The starting design, a 69-residue minibinder, lay against a TonB C-terminal domain-containing protein from an unclassified Nitrospira. Every structure and binding outcome described here was computed, not measured.

Target sequence: MGRWITDLEKHYPATLRLEGVQGKVVLVAMLHENGTLTDVKIAKSSGNTVLDQAAIADVEQGPPIKLSRPLGRPQRPIKFSISYDLKTAR

Starting binder: EENSSGLELNIEVDMYLFNEDGEVEHRLRVRGRVPASREAISAFIQSAIARLINAAAEGEKEAEIEEED

Predicted starting complex, target first:
């Protein structure tokens, strides 16, 4: 396929998709009252740099989070883990 | 939504919201199955964080946990 698929595979764990491997990345970030996340950092690596970078990109590249209620503070730290388990849906 | 790649991702986001003292104030875990695309994954993660903040703002003292095996 084209270069755009290669770029997606670099940011999205294509190697893990091909092998069926799952991974877990623990991140920390600062949530702002306007719904943005800043200072996104890996708190615990999955052991796979490609997955770690994909997780940061997934968090950073979305639109601002739409809060249905006020945050109540200018910013709040959050910690979260993302577990990726890639399976064919067939 | 949408594309017929046929490939889906099981994703779990387990989140902790901290207070000013650095202690866990609220926790939420969400699980989902989404198309294996950056757009769908990012939207899922951001929706999960929004749910965490919304639950915390409702004055829930207990964590709302969607636990299914």

The binder's first strand paired, backbone to backbone, with the target strand running from Lys79 to Lys87. Its helix covered neighboring hydrophobic side chains, while Glu25, on its second strand, formed a salt bridge with target Arg76. Each candidate was made from the best design so far, the parent sequence. Residues belong to the binder unless assigned to the target.

The first candidate combined Leu7Ile and Ser42Thr. Strand residue Leu7 had touched target Arg17, Leu86 and Thr88; helical Ser42 had hydrogen-bonded to the backbone of target Asp58. Computationally, this binder bound more favorably and became the parent sequence. Ile7 kept only target Leu86, while Thr42 hydrogen-bonded to target Asp58. Threonine's methyl may have steadied that bond, though neither substitution was isolated.

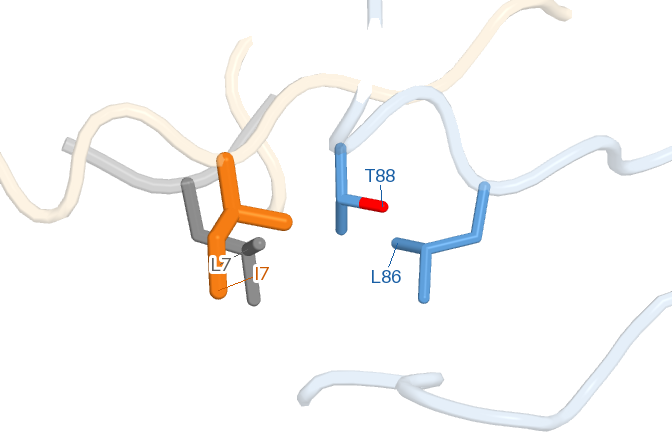
Leu7Ile near target Leu86 and Thr88, with the old binder overlaid on the new pose, the old side chain gray, the new orange and target residues blue. Each close-up shows one of several predicted models, with close polar atoms joined by dashes; the text follows the consensus of the predictions, so the two can differ.

Next came Leu9His, Tyr16His, Ile45Ser and Gln46Pro. Leu9 and Tyr16 had met target Leu86 and Lys79; helical Ile45 and Gln46 had covered target Asp58, Gly62, Ile82 and Tyr84. The set seemed, in prediction, highly unfavorable to binding. The pose shifted, Ser45 only grazed target Asp58, and Pro46 met target Gln61. Proline may have distorted the helix while serine surrendered hydrophobic contact.

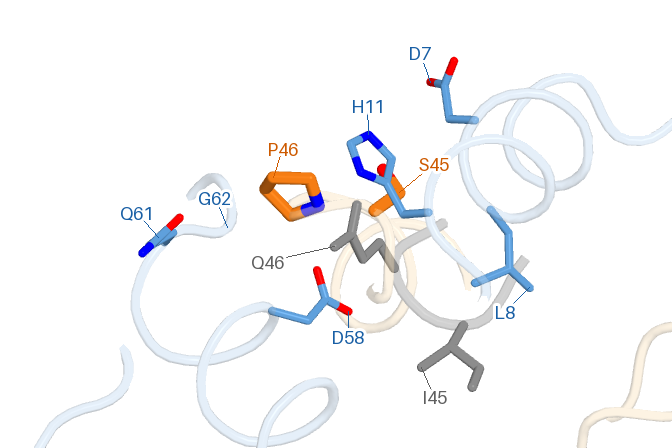
Gln46Pro and Ile45Ser, overlaid on the new pose, near target Asp58, Gln61 and Gly62.

Asn10Gln, Glu20Gly, Ile53Leu and Glu58Pro changed residues lying against target Asp85, Arg73, Leu31 and Ser68, respectively. Versus the parent sequence, this candidate was the weaker predicted binder. Leu53 added target Ile65 and Leu67, but Pro58 lost the hydrogen bond to target Ser68 and perhaps frayed the helix.

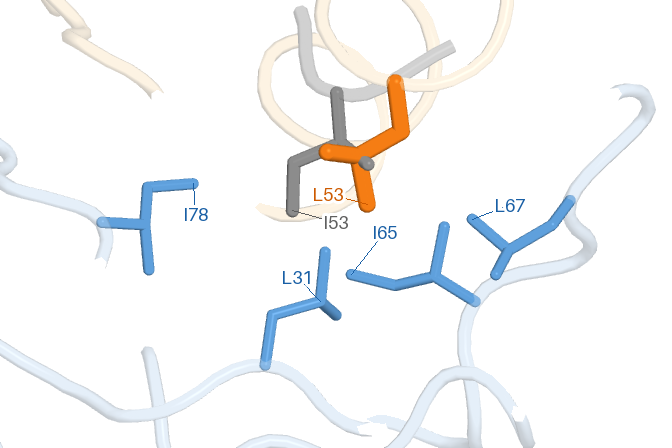
Ile53Leu among target Leu31, Ile65, Leu67 and Ile78.

Asp14Pro and Leu17Val altered the first strand, where Asp14 had paired with target Ser81 and Leu17 had rested against target Arg76 and Ile78. Modelled binding was severely impaired. Val17 held no lasting contact, and the strand pairing slipped. Proline lacks a backbone amide hydrogen, which plausibly contributed.

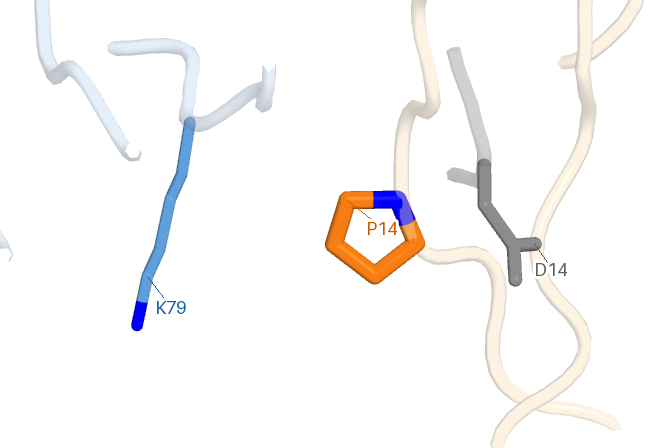
Asp14Pro, overlaid on the new pose, near target Lys79.

Glu12Val and Glu58Ala replaced glutamates that had hydrogen-bonded to target Ser83 and Ser68, respectively. With both, predicted binding held steady, and the parent sequence stayed. Ala58 lost its bond, but Val12 kept the pairing, presumably because that required only backbone atoms.

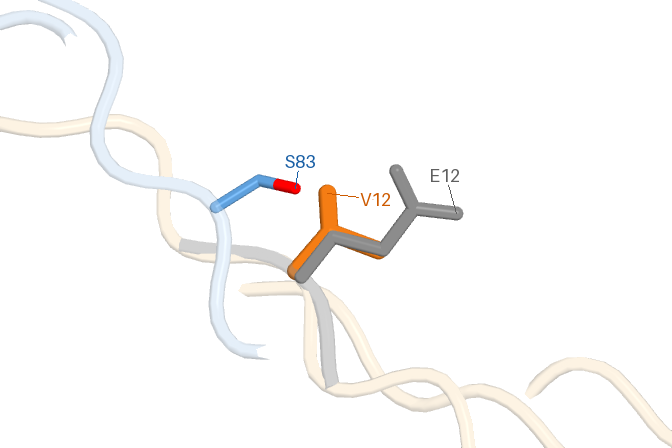
Glu12Val beside target Ser83.

Ser4Asn, Asn10Asp, Val13Ile and Ala50His followed. Ser4 had lacked a steady partner, Asn10 had paired with target Asp85, Val13 had skimmed target Phe80 through Ile82, and Ala50 had touched target Ile65. Incorporating them was predicted to boost affinity, and all were carried forward. Ile13 settled against target Ile82, and Asp10 met target Lys87. Fuller packing and that nearby positive charge may have outweighed repulsion from target Asp85.

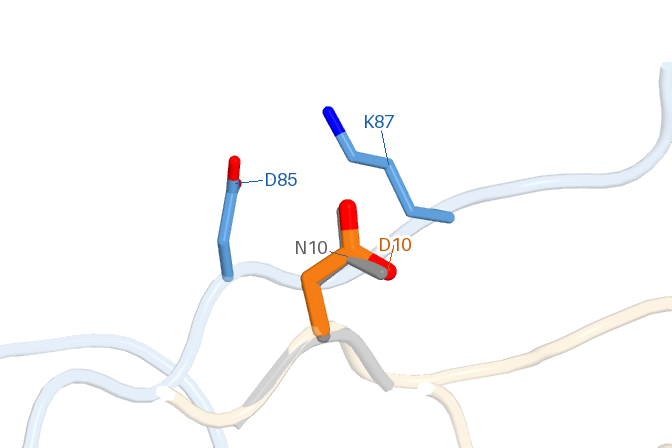
Asn10Asp with target Asp85 and Lys87.

Another candidate carried Glu8Leu, Glu20Phe, Ala57Arg and Glu58Lys. Glu8 had paired with target Lys87, loop residue Glu20 had touched target Arg73, and Ala57 and Glu58 had adjoined target Ser68 and Arg69. Computationally, it bound less favorably than the parent sequence. Arg57 reached target Leu67 and Leu71, but Phe20 and Lys58 disengaged, sacrificing a salt bridge to target Arg69. This basic target loop probably disfavored added positive charge.

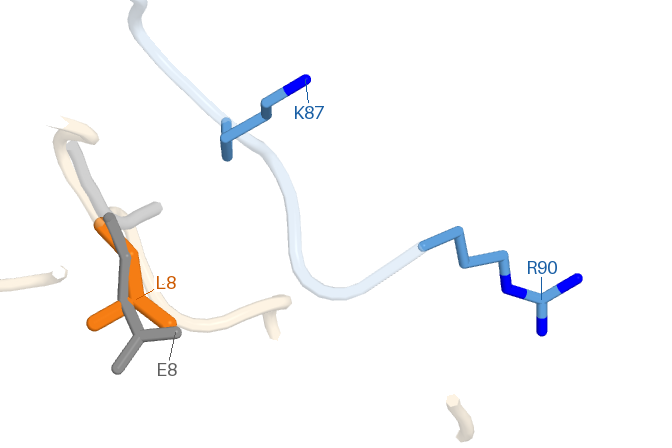
Glu8Leu near target Lys87 and Arg90.

Glu25Asn, Ile45Phe, Ile49Leu and Asn54Phe came together. Glu25 had bridged to target Arg76, the isoleucines had covered target Asp58, Val59, Phe80 and Tyr84, and Asn54 had hydrogen-bonded to target Lys66 and Ser68. The combination appeared unfavorable to modelled binding. Phe45 and Leu49 reached target Leu37, apparently too little compensation for losing the salt bridge and Asn54's bonds.

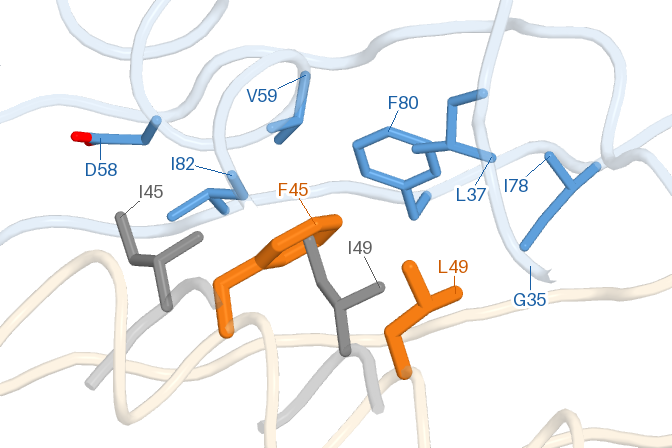
Ile45Phe and Ile49Leu near target Leu37, Val59 and Phe80.

Tyr16Glu and Glu25Ser changed the partners of target Lys79 and Arg76. Against the parent sequence, this candidate was predicted to be weaker. Glu16 kept the backbone pairing without tyrosine's packing, and Ser25 offered a hydrogen bond in place of a salt bridge. Either loss could have mattered.

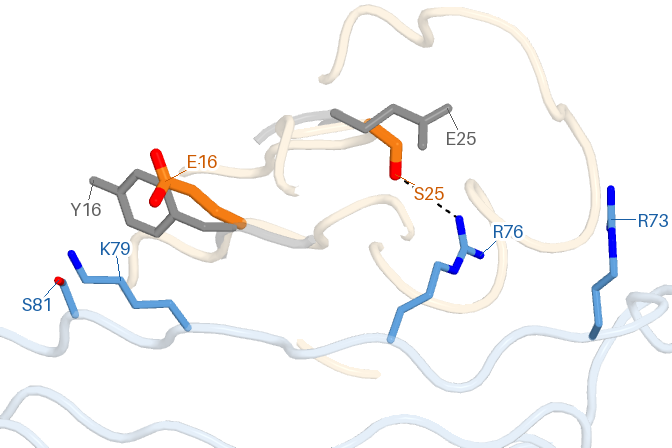
Tyr16Glu and Glu25Ser near target Arg76 and Lys79.

Glu12Val returned alongside Ala57Val. Glu12 had paired with target Ser83, and Ala57 had brushed target Ser68 and Arg69. Predicted binding was improved, and both entered the parent sequence. Val12 preserved the pairing, while Val57 leaned on target Arg69. That added packing was the likelier cause, since the earlier candidate containing Glu12Val had gained nothing.

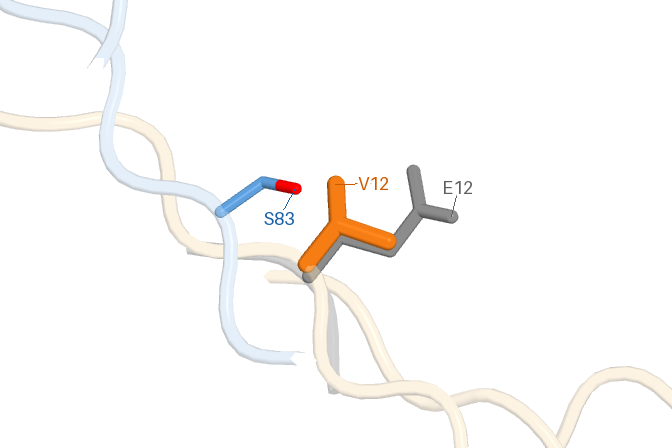
Glu12Val opposite target Ser83.

Asn19Asp, Glu-adjacent His26Ser, Thr42Ser and Asn54Ala came next. Asn19 and His26 had grazed target Arg76; Thr42 had bonded to target Asp58, and Asn54 to target Lys66 and Ser68. With these substitutions, computed binding weakened. Ser42 kept its hydrogen bond but lost packing, and Ala54 lost contact, probably loosening the helix's hold.

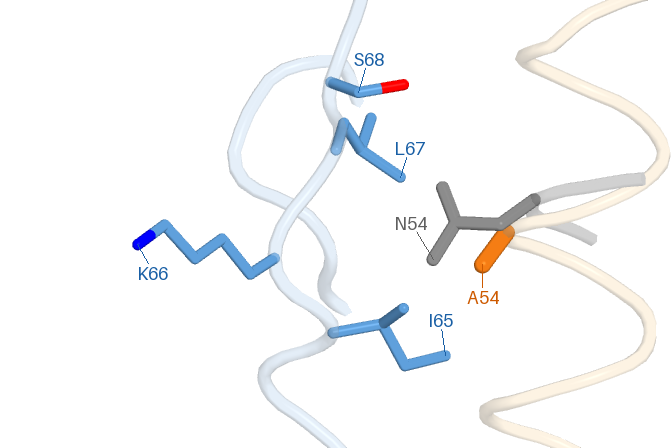
Asn54Ala beside target Ile65 through Ser68.

Glu20Gln and Ala36Leu altered loops. Glu20 had formed a salt bridge with target Arg73, whereas Ala36 had no regular partner. Incorporating both was expected to leave affinity about the same, and neither was kept. Leu36 reached target Leu18 and Leu86, possibly offsetting the lost bridge.

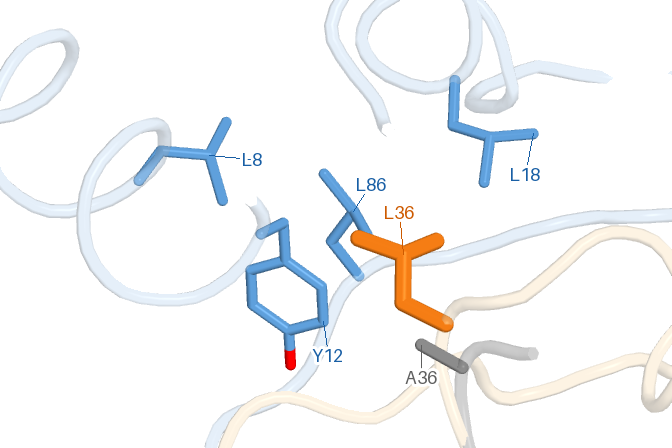
Ala36Leu among target Leu8, Tyr12, Leu18 and Leu86.

Glu8Val, Asp10Glu, Tyr16Trp and Ile45Thr followed. The strand residues had paired with target Lys87, Asp85 and Lys79, and Ile45 had touched target Asp58 and Tyr84. Computationally, this candidate bound comparably to the parent sequence, which stayed. The pairing survived, and new contacts from Val8 and Trp16 may have balanced Thr45's loss of target Tyr84.

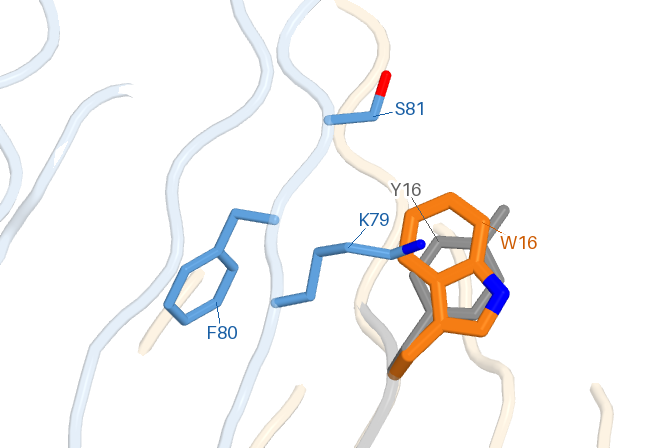
Tyr16Trp beside target Lys79, Phe80 and Ser81.

Ile7Leu and Ile41Val changed lightly engaged residues, near target Leu86 and Lys87 and target Asp58 and Tyr84, respectively. The pair seemed inconsequential for predicted binding and was not retained. Leu7 rested on target Leu86 and Val41 remained marginal, suggesting tolerance for similar hydrophobic residues.

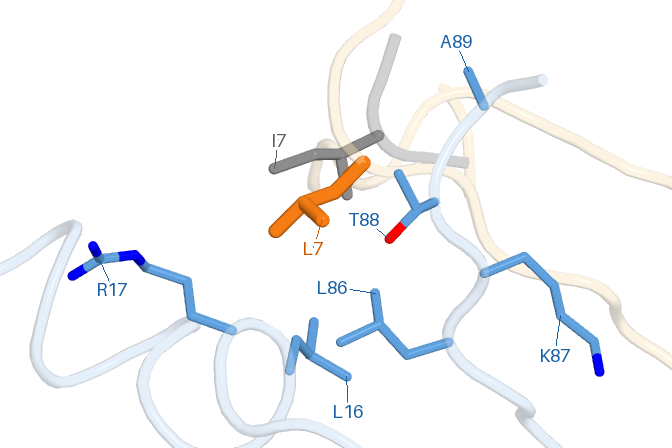
Ile7Leu near target Arg17, Leu86 and Thr88.

Leu17Arg and Glu20Gln replaced the leucine against target Arg76 and Ile78 and the glutamate bridging to target Arg73. Versus the parent sequence, this was a far weaker binder in prediction. Neither new residue held contact, and Phe18 lost its backbone bond to target Pro77. Because Glu20Gln had been tolerated alongside Ala36Leu, suspicion fell on placing arginine in a hydrophobic site beside a positive charge.

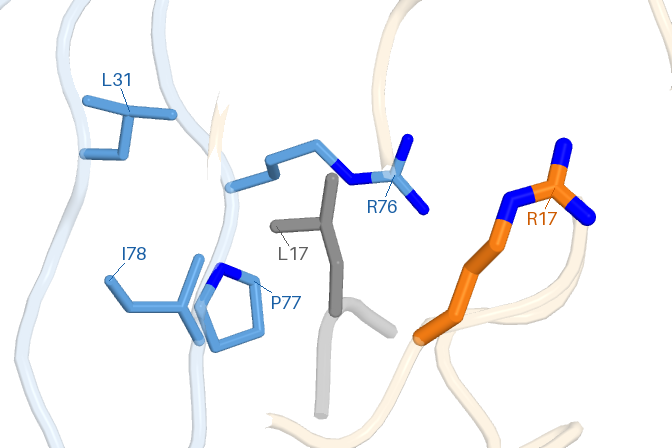
Leu17Arg near target Leu31, Arg76, Pro77 and Ile78.

Ile11Tyr, Tyr16Gln, Ile41Val and Ile45Val were combined. The isoleucines had all bordered target Tyr84, and Tyr16 had lain along target Lys79. Modelled binding was greatly impaired. Tyr11 added target Ile82, while both valines lost target Tyr84. These modest changes did not explain so large a decline.

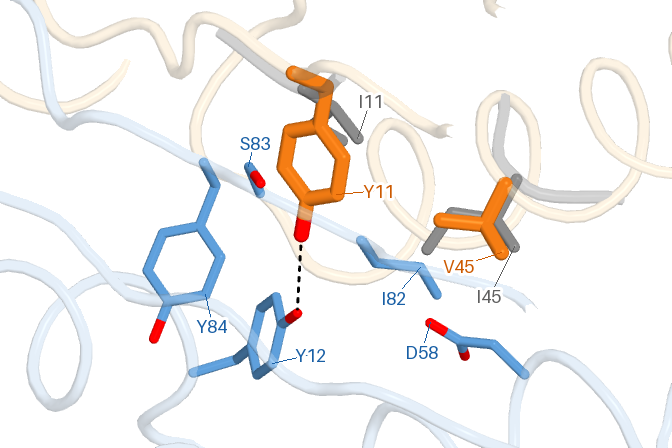
Ile11Tyr and Ile45Val near target Asp58, Ile82 and Tyr84.

Leu9Val and Tyr16Glu changed residues touching target Leu86 and Lys79. With them, predicted binding held steady, leaving the parent sequence in place. Val9 added target Tyr84 and Asp85, and Glu16 formed a salt bridge with target Lys79. This hinted that Glu25Ser had caused the earlier decline, although Val9 or the new bridge could have compensated here.

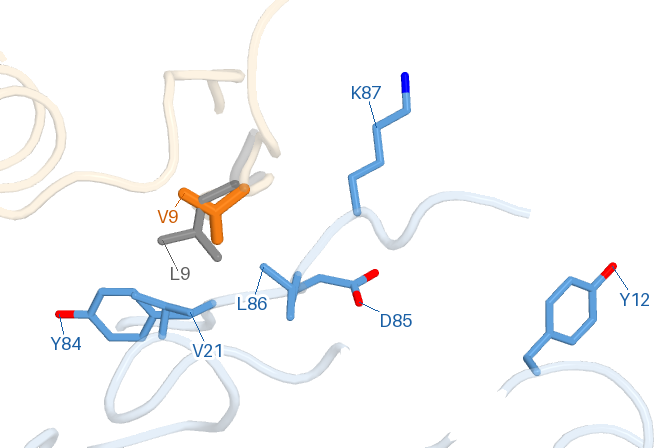
Leu9Val near target Tyr84, Asp85 and Leu86.

The best design overall carried Ser4Asn, Leu7Ile, Asn10Asp, Glu12Val, Val13Ile, Ser42Thr, Ala50His and Ala57Val. Its interface was confidently modelled, and its predicted binding far surpassed the starting design's.

Final binder: EENNSGIELDIVIDMYLFNEDGEVEHRLRVRGRVPASREAITAFIQSAIHRLINAAVEGEKEAEIEEED

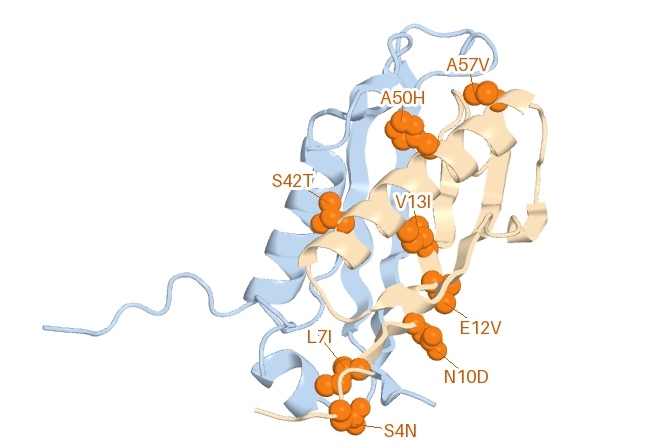
The final complex, with the target pale blue, the binder pale orange and side chains differing from the start as orange spheres.

The predictions favored an unbroken binder strand from positions 8 to 18. Positions 8, 10, 12 and 16 paired through their backbones and accepted varied side chains, whereas hydrophobic Ile11, Ile13, Met15 and Leu17 covered target Tyr84, Ile82, Phe80 and Ile78. On the helix, they favored aliphatic residues at 45, 49, 53 and 57, with hydrogen bonding from Thr42, Gln46 and Asn54. Acidic residues at 20 and 25 suited target Arg73 and Arg76.

Because substitutions came in groups, the cautions remained inferences. The predictions favored avoiding proline in the paired strand or helix, positive charge near the target's arginines, bulky aromatics at 11, and the loss of Asn54's hydrogen bonds or Glu25's salt bridge.